Designing a nanobody against an ArsR family regulator

Our target is an ArsR family transcriptional regulator from Candidatus Micrarchaeota, or possibly one domain of it. The site combines a stretch of strand with the start of a helix and nearby loops.

The target sequence: MGRQANNQGEHKWRHLRVLVKPQNQAIIHLLSDGKPRMPVEICRELKEFPKATLYIAMRELVMKKILIPKIIVEKGKKRKTLTDILGYTLDPDVSELIKLLNEADKLAENISMR

Our starting binder, a 120-residue nanobody: EVQLVESGGGLVQAGGSLRLSCAASGFTSSSYIGTWYRQAPGKEREWVAAISSRGNAMYADSVKGRFTISRDNSKNTVYLQMNSLKPEDTAVYYCNVSIRYRGGIGRDYWGQGTQVTVSS

Backbone model:
Amino acid sequence: MGRQANNQGEHKWRHLRVLVKPQNQAIIHLLSDGKPRMPVEICRELKEFPKATLYIAMRELVMKKILIPKIIVEKGKKRKTLTDILGYTLDPDVSELIKLLNEADKLAENISMR
Amino acid sequence: EVQLVESGGGLVQAGGSLRLSCAASGFTSSSYIGTWYRQAPGKEREWVAAISSRGNAMYADSVKGRFTISRDNSKNTVYLQMNSLKPEDTAVYYCNVSIRYRGGIGRDYWGQGTQVTVSS
């Protein structure tokens, strides 16, 4: 079953395609502990990727609703004022999806190794 | 006008329990993510727990196993059940609701906070 070649089937598994990109996996793994992180923190922790690559990845993951933009820090502002700083969290539904994908990957590895 | 009202805070001895509520009004979407944050004096606001619209939850390591986030969509309310409370849980607890509208633009709403004080 092709993931990109069928008619409507060209879109089968398309929502999972974003999860195989190495920079995307690294960002998701970093956020899997549930702690919100600012983009600069993500870039600081994932130095193996170019900063521009990570910002493009974060935008894609937000568009796919894998990352949830949040206001994480509010210092010295009025109670009704939103902070200018946006950070990212992982959608709890994605955390469940990642657990299932990790188990599937282990099975696939066992199948391929004899 | 979207309003979030936290309640359920108070003074409790270590080892005790409290249940926080966050009642949301002024919007009709049930497709939101509920989140609890807390802030102790002199410290940055810290993420505590989040719950998806489908009921899947995530927790900070410091509260895992002791706190439970839940939601009642019929009441548009998010809860935080806090058990085995420790003095280091003392903080103002803030409710956050994230609503994602069509087009990818989202809005965050915050409550005014409720004080939780855990005495030894």
């Amino acid at each position: 079953m092709g993931r990109q070649a069928n008619n409507q089937g060209e879109h089968k598994w398309r929502h999972l395609r974003v999860l195989v990109k190495p920079q995307n996996q690294a960002i998701i793994h970093l956020l899997s502990d549930g702690k919100p992180r600012m983009p600069v923190e993500i870039c600081r922790e994932l130095k193996e990727f170019p900063k521009a690559t990570l910002y493009i990845a974060m935008r894609e993951l937000v568009m796919k609703k894998i990352l949830i933009p949040k206001i994480i820090v509010e210092k010295g502002k009025k109670r009704k004022t939103l902070t200018d700083i946006l950070g990212y969290t992982l959608d709890p539904d994605v955390s469940e999806l990642i657990k299932l994908l990790n188990e599937a990957d282990k099975l696939a590895e066992n199948i391929s190794m004899r | 006008e979207v309003q979030l009202v936290e309640s359920g805070g108070g003074l409790v001895q270590a080892g005790g329990s409290l249940r926080l509520s966050c009642a949301a009004s002024g919007f009709t979407s049930s497709s939101y993510i509920g989140t609890w944050y807390r802030q102790a004096p002199g410290k940055e606001r810290e993420w505590v727990a989040a719950i998806s619209s489908r009921g899947n939850a995530m927790y900070a390591d410091s509260v895992k196993g002791r706190f439970t986030i839940s939601r009642d969509n019929s009441k548009n309310t998010v809860y935080l059940q806090m058990n085995s409370l420790k003095p280091e849980d003392t903080a103002v607890y803030y409710c956050n609701v994230s609503i994602r509208y069509r087009g990818g633009i989202g809005r965050d709403y915050w409550g005014q906070g409720t004080q939780v004080t855990v005495s030894s």

Numbering runs sequentially along each chain, with no antibody scheme. At the outset, the binder's CDR2 lies against target Pro92 and Asp93, while CDR1 and CDR3 meet the target strand from Ile68 to Ile71. All the structures and binding effects we discuss are model predictions, and experiments might show something different. Each round mutates the parent sequence, meaning the best design so far.

Round 1. With Ala57Gly, the binder is predicted to end up binding worse. This CDR2 alanine has no lasting contact with the target, and the variant cannot be placed with confidence, so contacts offer no explanation. Glycine may make the backbone too flexible here.

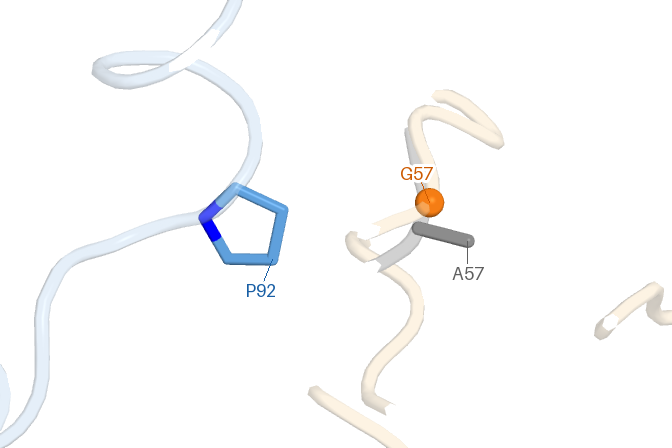
Ala57Gly near target Pro92, with the old side chain gray, the new one orange and target residues blue, as in all the close-ups. Throughout, dashed lines are the polar contacts of just the one model drawn; the text follows the consensus of the predictions, so the two can differ.

Round 2. We compare Asn56Gln with the parent sequence, and the computed outcome is negative for binding. In CDR2, Asn56 rests on target Pro92 and hydrogen-bonds to Asp93. Glutamine carries the same amide one carbon farther out, perhaps too far to fit, though the variant gives us no reliable pose to check.

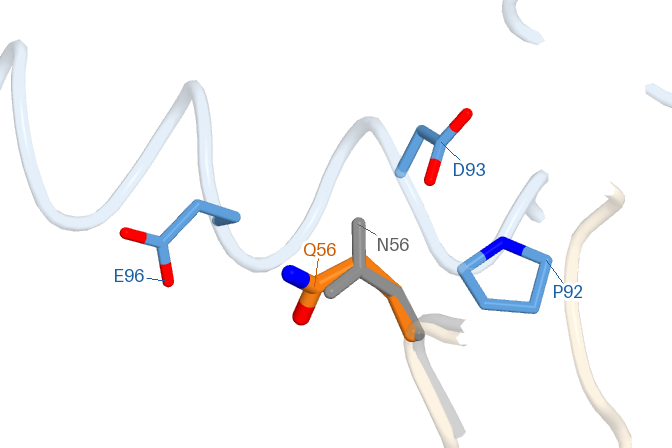
Asn56Gln with target Pro92, Asp93 and Glu96.

Round 3. Introducing Ile51Trp and Asn96Tyr together sharply lowers the predicted affinity. Binder Ile51, in CDR2, only grazes target Pro92, while Asn96, at the base of CDR3, hydrogen-bonds to target Lys70. With both replaced, the binding position becomes uncertain. Either large ring could cause crowding, and this round cannot separate them.

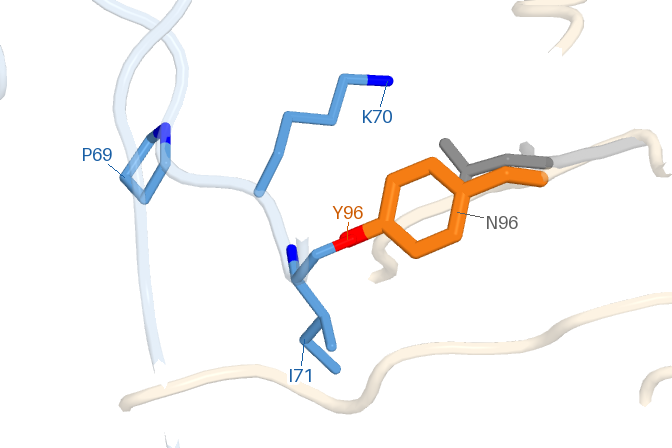
Asn96Tyr with target Pro69, Lys70 and Ile71, the variant laid onto the earlier design's pose.

Round 4. According to the structural model, Arg54Lys decreases binding. The CDR2 arginine lies against target Asp93, and the lysine variant finds no convincing placement. Both residues are positive, so charge alone seems insufficient; the flat end of arginine may suit this contact better.

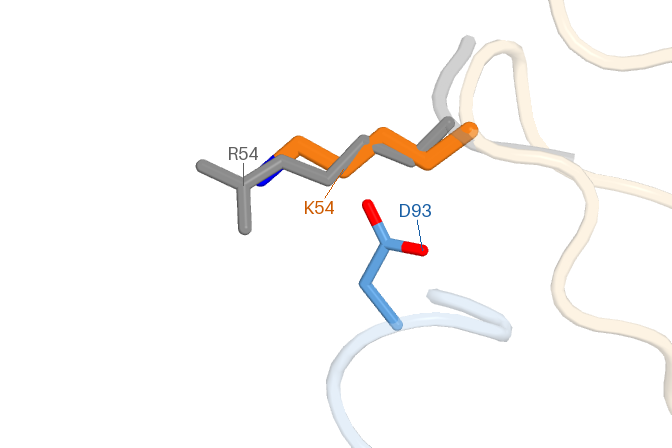
Arg54Lys with target Asp93.

Round 5. With Met58Arg in place, the binder is predicted to underperform the parent sequence. Met58, in CDR2, nestles against target Pro92 and Ser95. We have no trustworthy pose for arginine, but a plausible reading is that this spot prefers a flexible, nonpolar side chain to a charge that needs water around it.

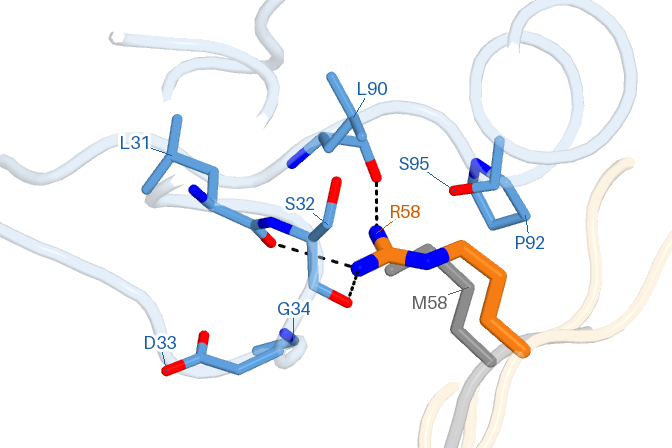
Met58Arg with target Leu31, Ser32, Asp33, Gly34, Leu90, Pro92 and Ser95.

Round 6. The variant carrying Ser52Ile and Asp108Thr falls far short of the parent sequence in predicted binding. In CDR2, Ser52 touches target Pro92 and hydrogen-bonds to Asp93; in CDR3, Asp108 hydrogen-bonds to the backbone of target Ile71. Isoleucine has no hydroxyl, and threonine is shorter than aspartate and uncharged. Both arms of the interface may suffer, but the pose is too uncertain to say.

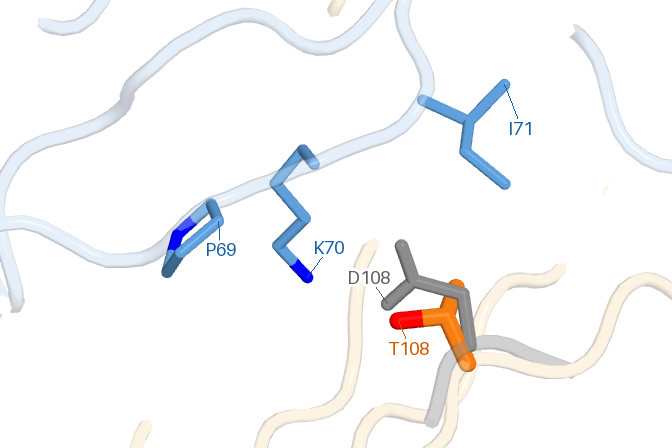
Asp108Thr with target Pro69, Lys70 and Ile71, the variant laid onto the earlier design's pose.

Round 7. As for Asn96Phe, the binder is expected to bind far worse. Phenylalanine cannot reproduce the asparagine's hydrogen bond to target Lys70, and no dependable pose emerges. Taken with the tyrosine in round 3, this suggests that an aromatic ring fits poorly at the base of CDR3.

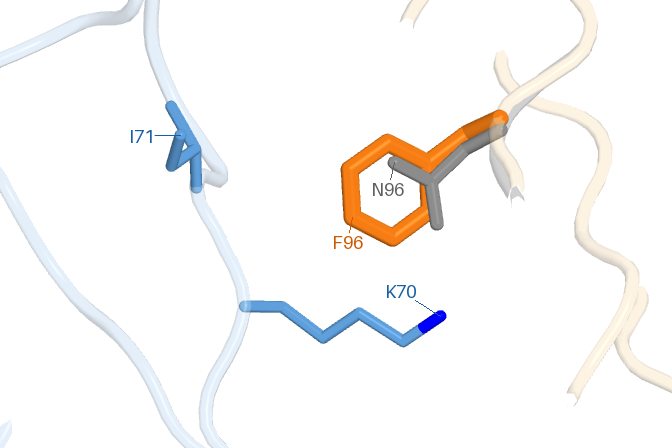
Asn96Phe with target Lys70 and Ile71, the variant laid onto the earlier design's pose.

Round 8. We set Arg54His against the parent sequence, and the computed outcome is positive for binding. Histidine stays against target Asp93, as arginine did, and adds a hydrogen bond to it. Its compact, flat ring probably presents a donor at a suitable distance from the carboxylate. We carry His54 forward.

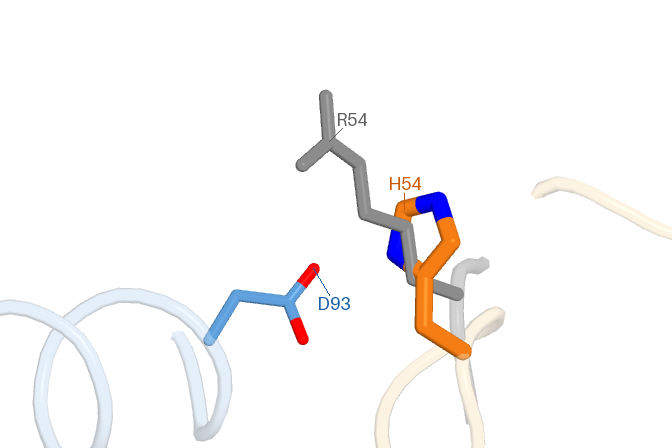
Arg54His with target Asp93.

Round 9. Introducing Ser52Asn and Ser98Asp greatly lowers the modelled affinity. These serines hydrogen-bond to the target, Ser52 to Asp93 and Ser98, in CDR3, to Lys70. An aspartate near a lysine sounds attractive, yet the variant has no well-defined placement. Both larger replacements at position 52 have now fared badly, hinting at limited room, although each came with a second mutation.

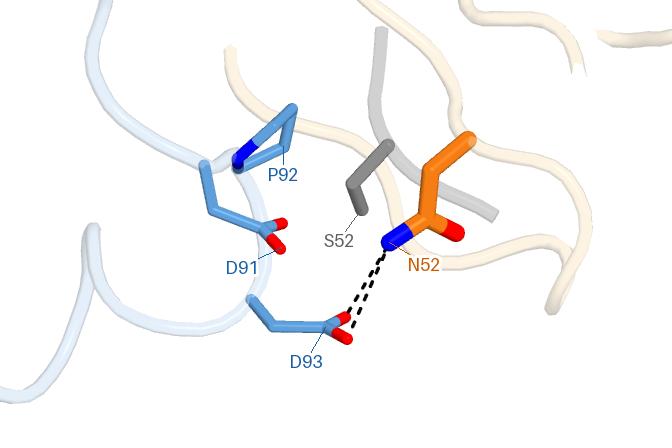
Ser52Asn with target Asp91, Pro92 and Asp93.

Round 10. In the model, Tyr101Trp leaves binding essentially unaffected. This CDR3 tyrosine just brushes target Lys65, and tryptophan makes no persistent contact. Framework Trp110 picks up target Leu86, without evident benefit. Position 101 appears peripheral, and we keep tyrosine.

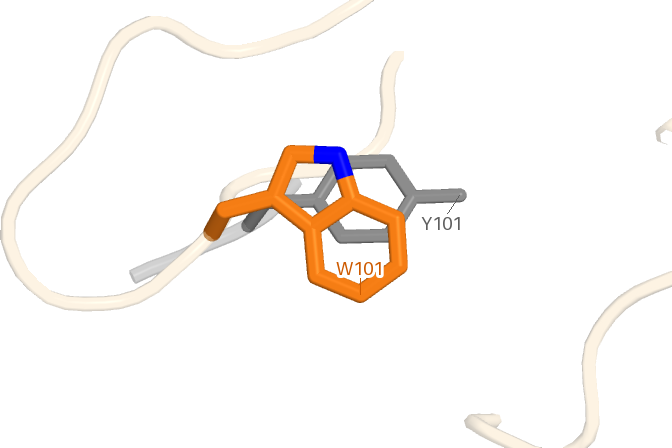
Tyr101Trp, with no target residue close enough to be drawn.

Round 11. With Ile33Asn, Asn56Arg, Tyr59Met and Ile105Asn in place, the binder is predicted to underperform the parent sequence. In CDR1, Asn33 keeps target Ile68 and hydrogen-bonds to Asp91, but gives up isoleucine's contact with Pro92. Arg56 still meets target Pro92 and Glu96, and turns the hydrogen bond with Asp93 into a salt bridge. Position 59, in CDR2, skims target Asp33 either way, and position 105, in CDR3, remains unengaged. Elsewhere, binder Trp47 gains target Lys35, and Met58 trades target Ser95 for Gly34. The new polar contacts may not repay the disturbed packing, but we cannot single out one mutation.

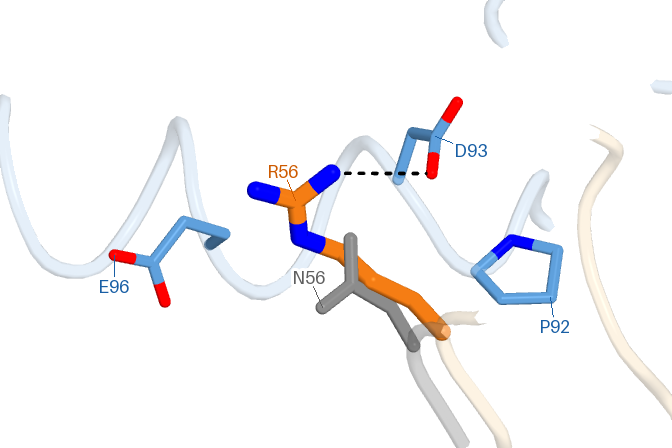
Asn56Arg with target Pro92, Asp93 and Glu96.

Round 12. The variant with Asn56Ala and Gly106Leu outperforms the parent sequence in predicted binding. Ala56 sits against target Pro92 and Asp93, giving up the hydrogen bond and the contact with Glu96. In CDR3, where glycine had no stable contact, Leu106 lies across target Ile68 and Lys70 and forms backbone-to-backbone hydrogen bonds with Pro69 and Ile71. The pose shifts, bringing binder Ile105 onto target Lys70 and Leu86. Meanwhile binder Ile33 leaves target Ile68, and the hydrogen bonds from binder Asn96 to Lys70 and Asp108 to Ile71 disappear. Strand-like pairing backed by nonpolar side chains plausibly outweighs these losses, though neither mutation is tested alone. Both enter the parent sequence.

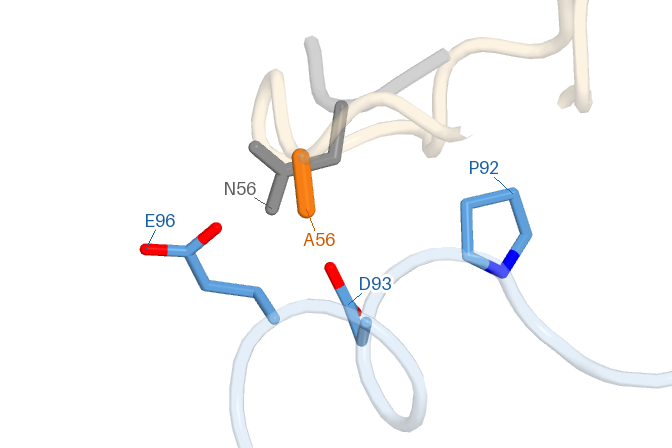
Asn56Ala with target Pro92, Asp93 and Glu96.

Round 13. With Ser52Gly and His54Arg, the binder ends up binding worse in the prediction. Gly52 loses serine's hydrogen bond and only grazes target Pro92 and Asp93. Arg54 stays against Asp93, now bonding through the backbone, as does binder Ser53. The pose shifts, restoring the contacts of binder Ile33 with target Ile68 and binder Asn96 with Lys70, but pulling Ile105 off target Pro69, Lys70 and Leu86. That lost CDR3 packing may be the cost.

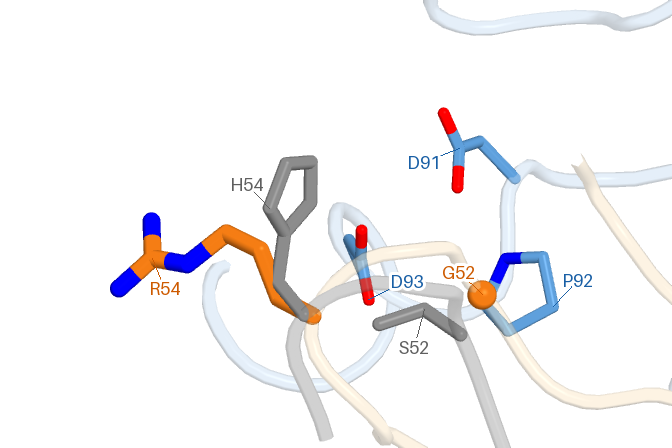
Ser52Gly and His54Arg with target Asp91, Pro92 and Asp93.

Round 14. We compare Ser52Gly, Ser53Gly, His54Arg and Ile99Leu together with the parent sequence, and the computed outcome is positive for binding. Gly52 again makes only glancing contact. But Gly53, whose serine had no steady partner, joins Arg54, Gly55 and Ala56 in backbone hydrogen bonds to target Asp93, while binder Ala57 makes one to Ser95. Position 99, in CDR3, has no lasting target contact before or after. Only Ser53Gly and Ile99Leu distinguish this variant from the previous round's. Glycine's freedom may let CDR2 curl around the aspartate, although a contribution from Leu99 remains possible. All four mutations go forward.

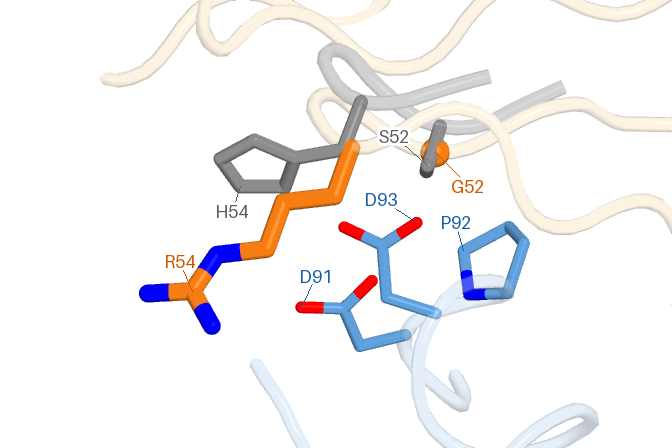
Ser52Gly and His54Arg with target Asp91, Pro92 and Asp93.

Round 15. Introducing Ser30Thr keeps the predicted affinity about where it is. Neither side chain at this CDR1 position holds a contact with the target, so the extra methyl group presumably has little to act on. We retain serine.

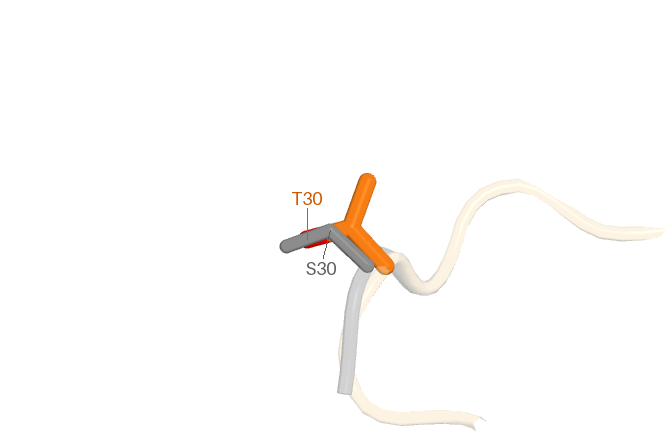
Ser30Thr, with no target residue close enough to be drawn.

Round 16. According to the model, Ile33Thr greatly decreases binding. Threonine keeps isoleucine's contact with target Pro92 and adds Ile68, but the pose shifts. Binder Tyr37, Trp47 and Asn96 gain contacts with target Pro36, Lys35 and Lys70, respectively. However, binder Gly55 and Ala57 lose their backbone bonds to Asp93 and Ser95, and Met58 leaves target Leu90. Isoleucine's nonpolar bulk may help hold CDR2 in position, so it stays.

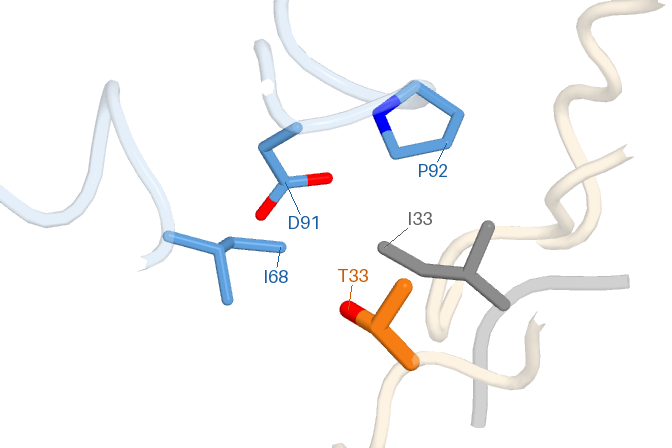
Ile33Thr with target Ile68, Asp91 and Pro92.

The best design overall comes from round 14: EVQLVESGGGLVQAGGSLRLSCAASGFTSSSYIGTWYRQAPGKEREWVAAIGGRGAAMYADSVKGRFTISRDNSKNTVYLQMNSLKPEDTAVYYCNVSLRYRGGILRDYWGQGTQVTVSS

It carries Ser52Gly, Ser53Gly, Asn56Ala, Ile99Leu and Gly106Leu, with position 54 back at arginine. Its predicted binding is far better than the starting design's, and the modelled interface is moderately confident.

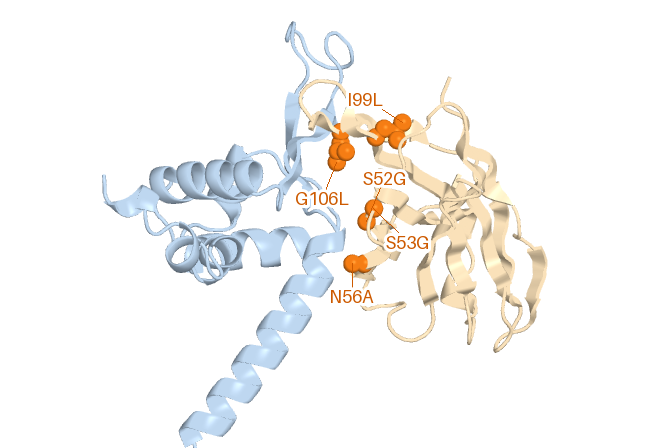
The whole final complex, target pale blue and binder pale orange, with side chains that differ from the start as orange spheres.

So what does this target want? Around target Asp93, the predictions favor a CDR2 that offers its backbone, with glycines at 52, 53 and 55, arginine at 54, and alanines at 56 and 57. Histidine is favored at 54 in the earlier, serine-containing loop, so that choice seems to depend on its neighbors. Target Pro92 is covered by nonpolar binder residues Ile33, Ala50 and Met58, and the methionine also reaches Ser32, Leu90 and Ser95. Framework Trp47 rests on target Asp33 and Gly34.

Along the target strand, the predictions favor nonpolar Ile105 and Leu106, with the backbone of Leu106 paired to target Pro69 and Ile71. Complementary charges sit alongside, binder Arg107 with target Glu74 and binder Asp108 with target Lys70.

The predictions disfavor a smaller polar residue at binder position 33, lysine at 54, longer side chains at 56, glycine at 57, arginine at 58 and aromatic rings at 96. Larger residues at 52 also look risky, though that evidence comes only from paired mutations. Above all, they favor keeping both the CDR2 backbone bonds and the CDR3 packing, since new contacts elsewhere do not appear to make up for losing either.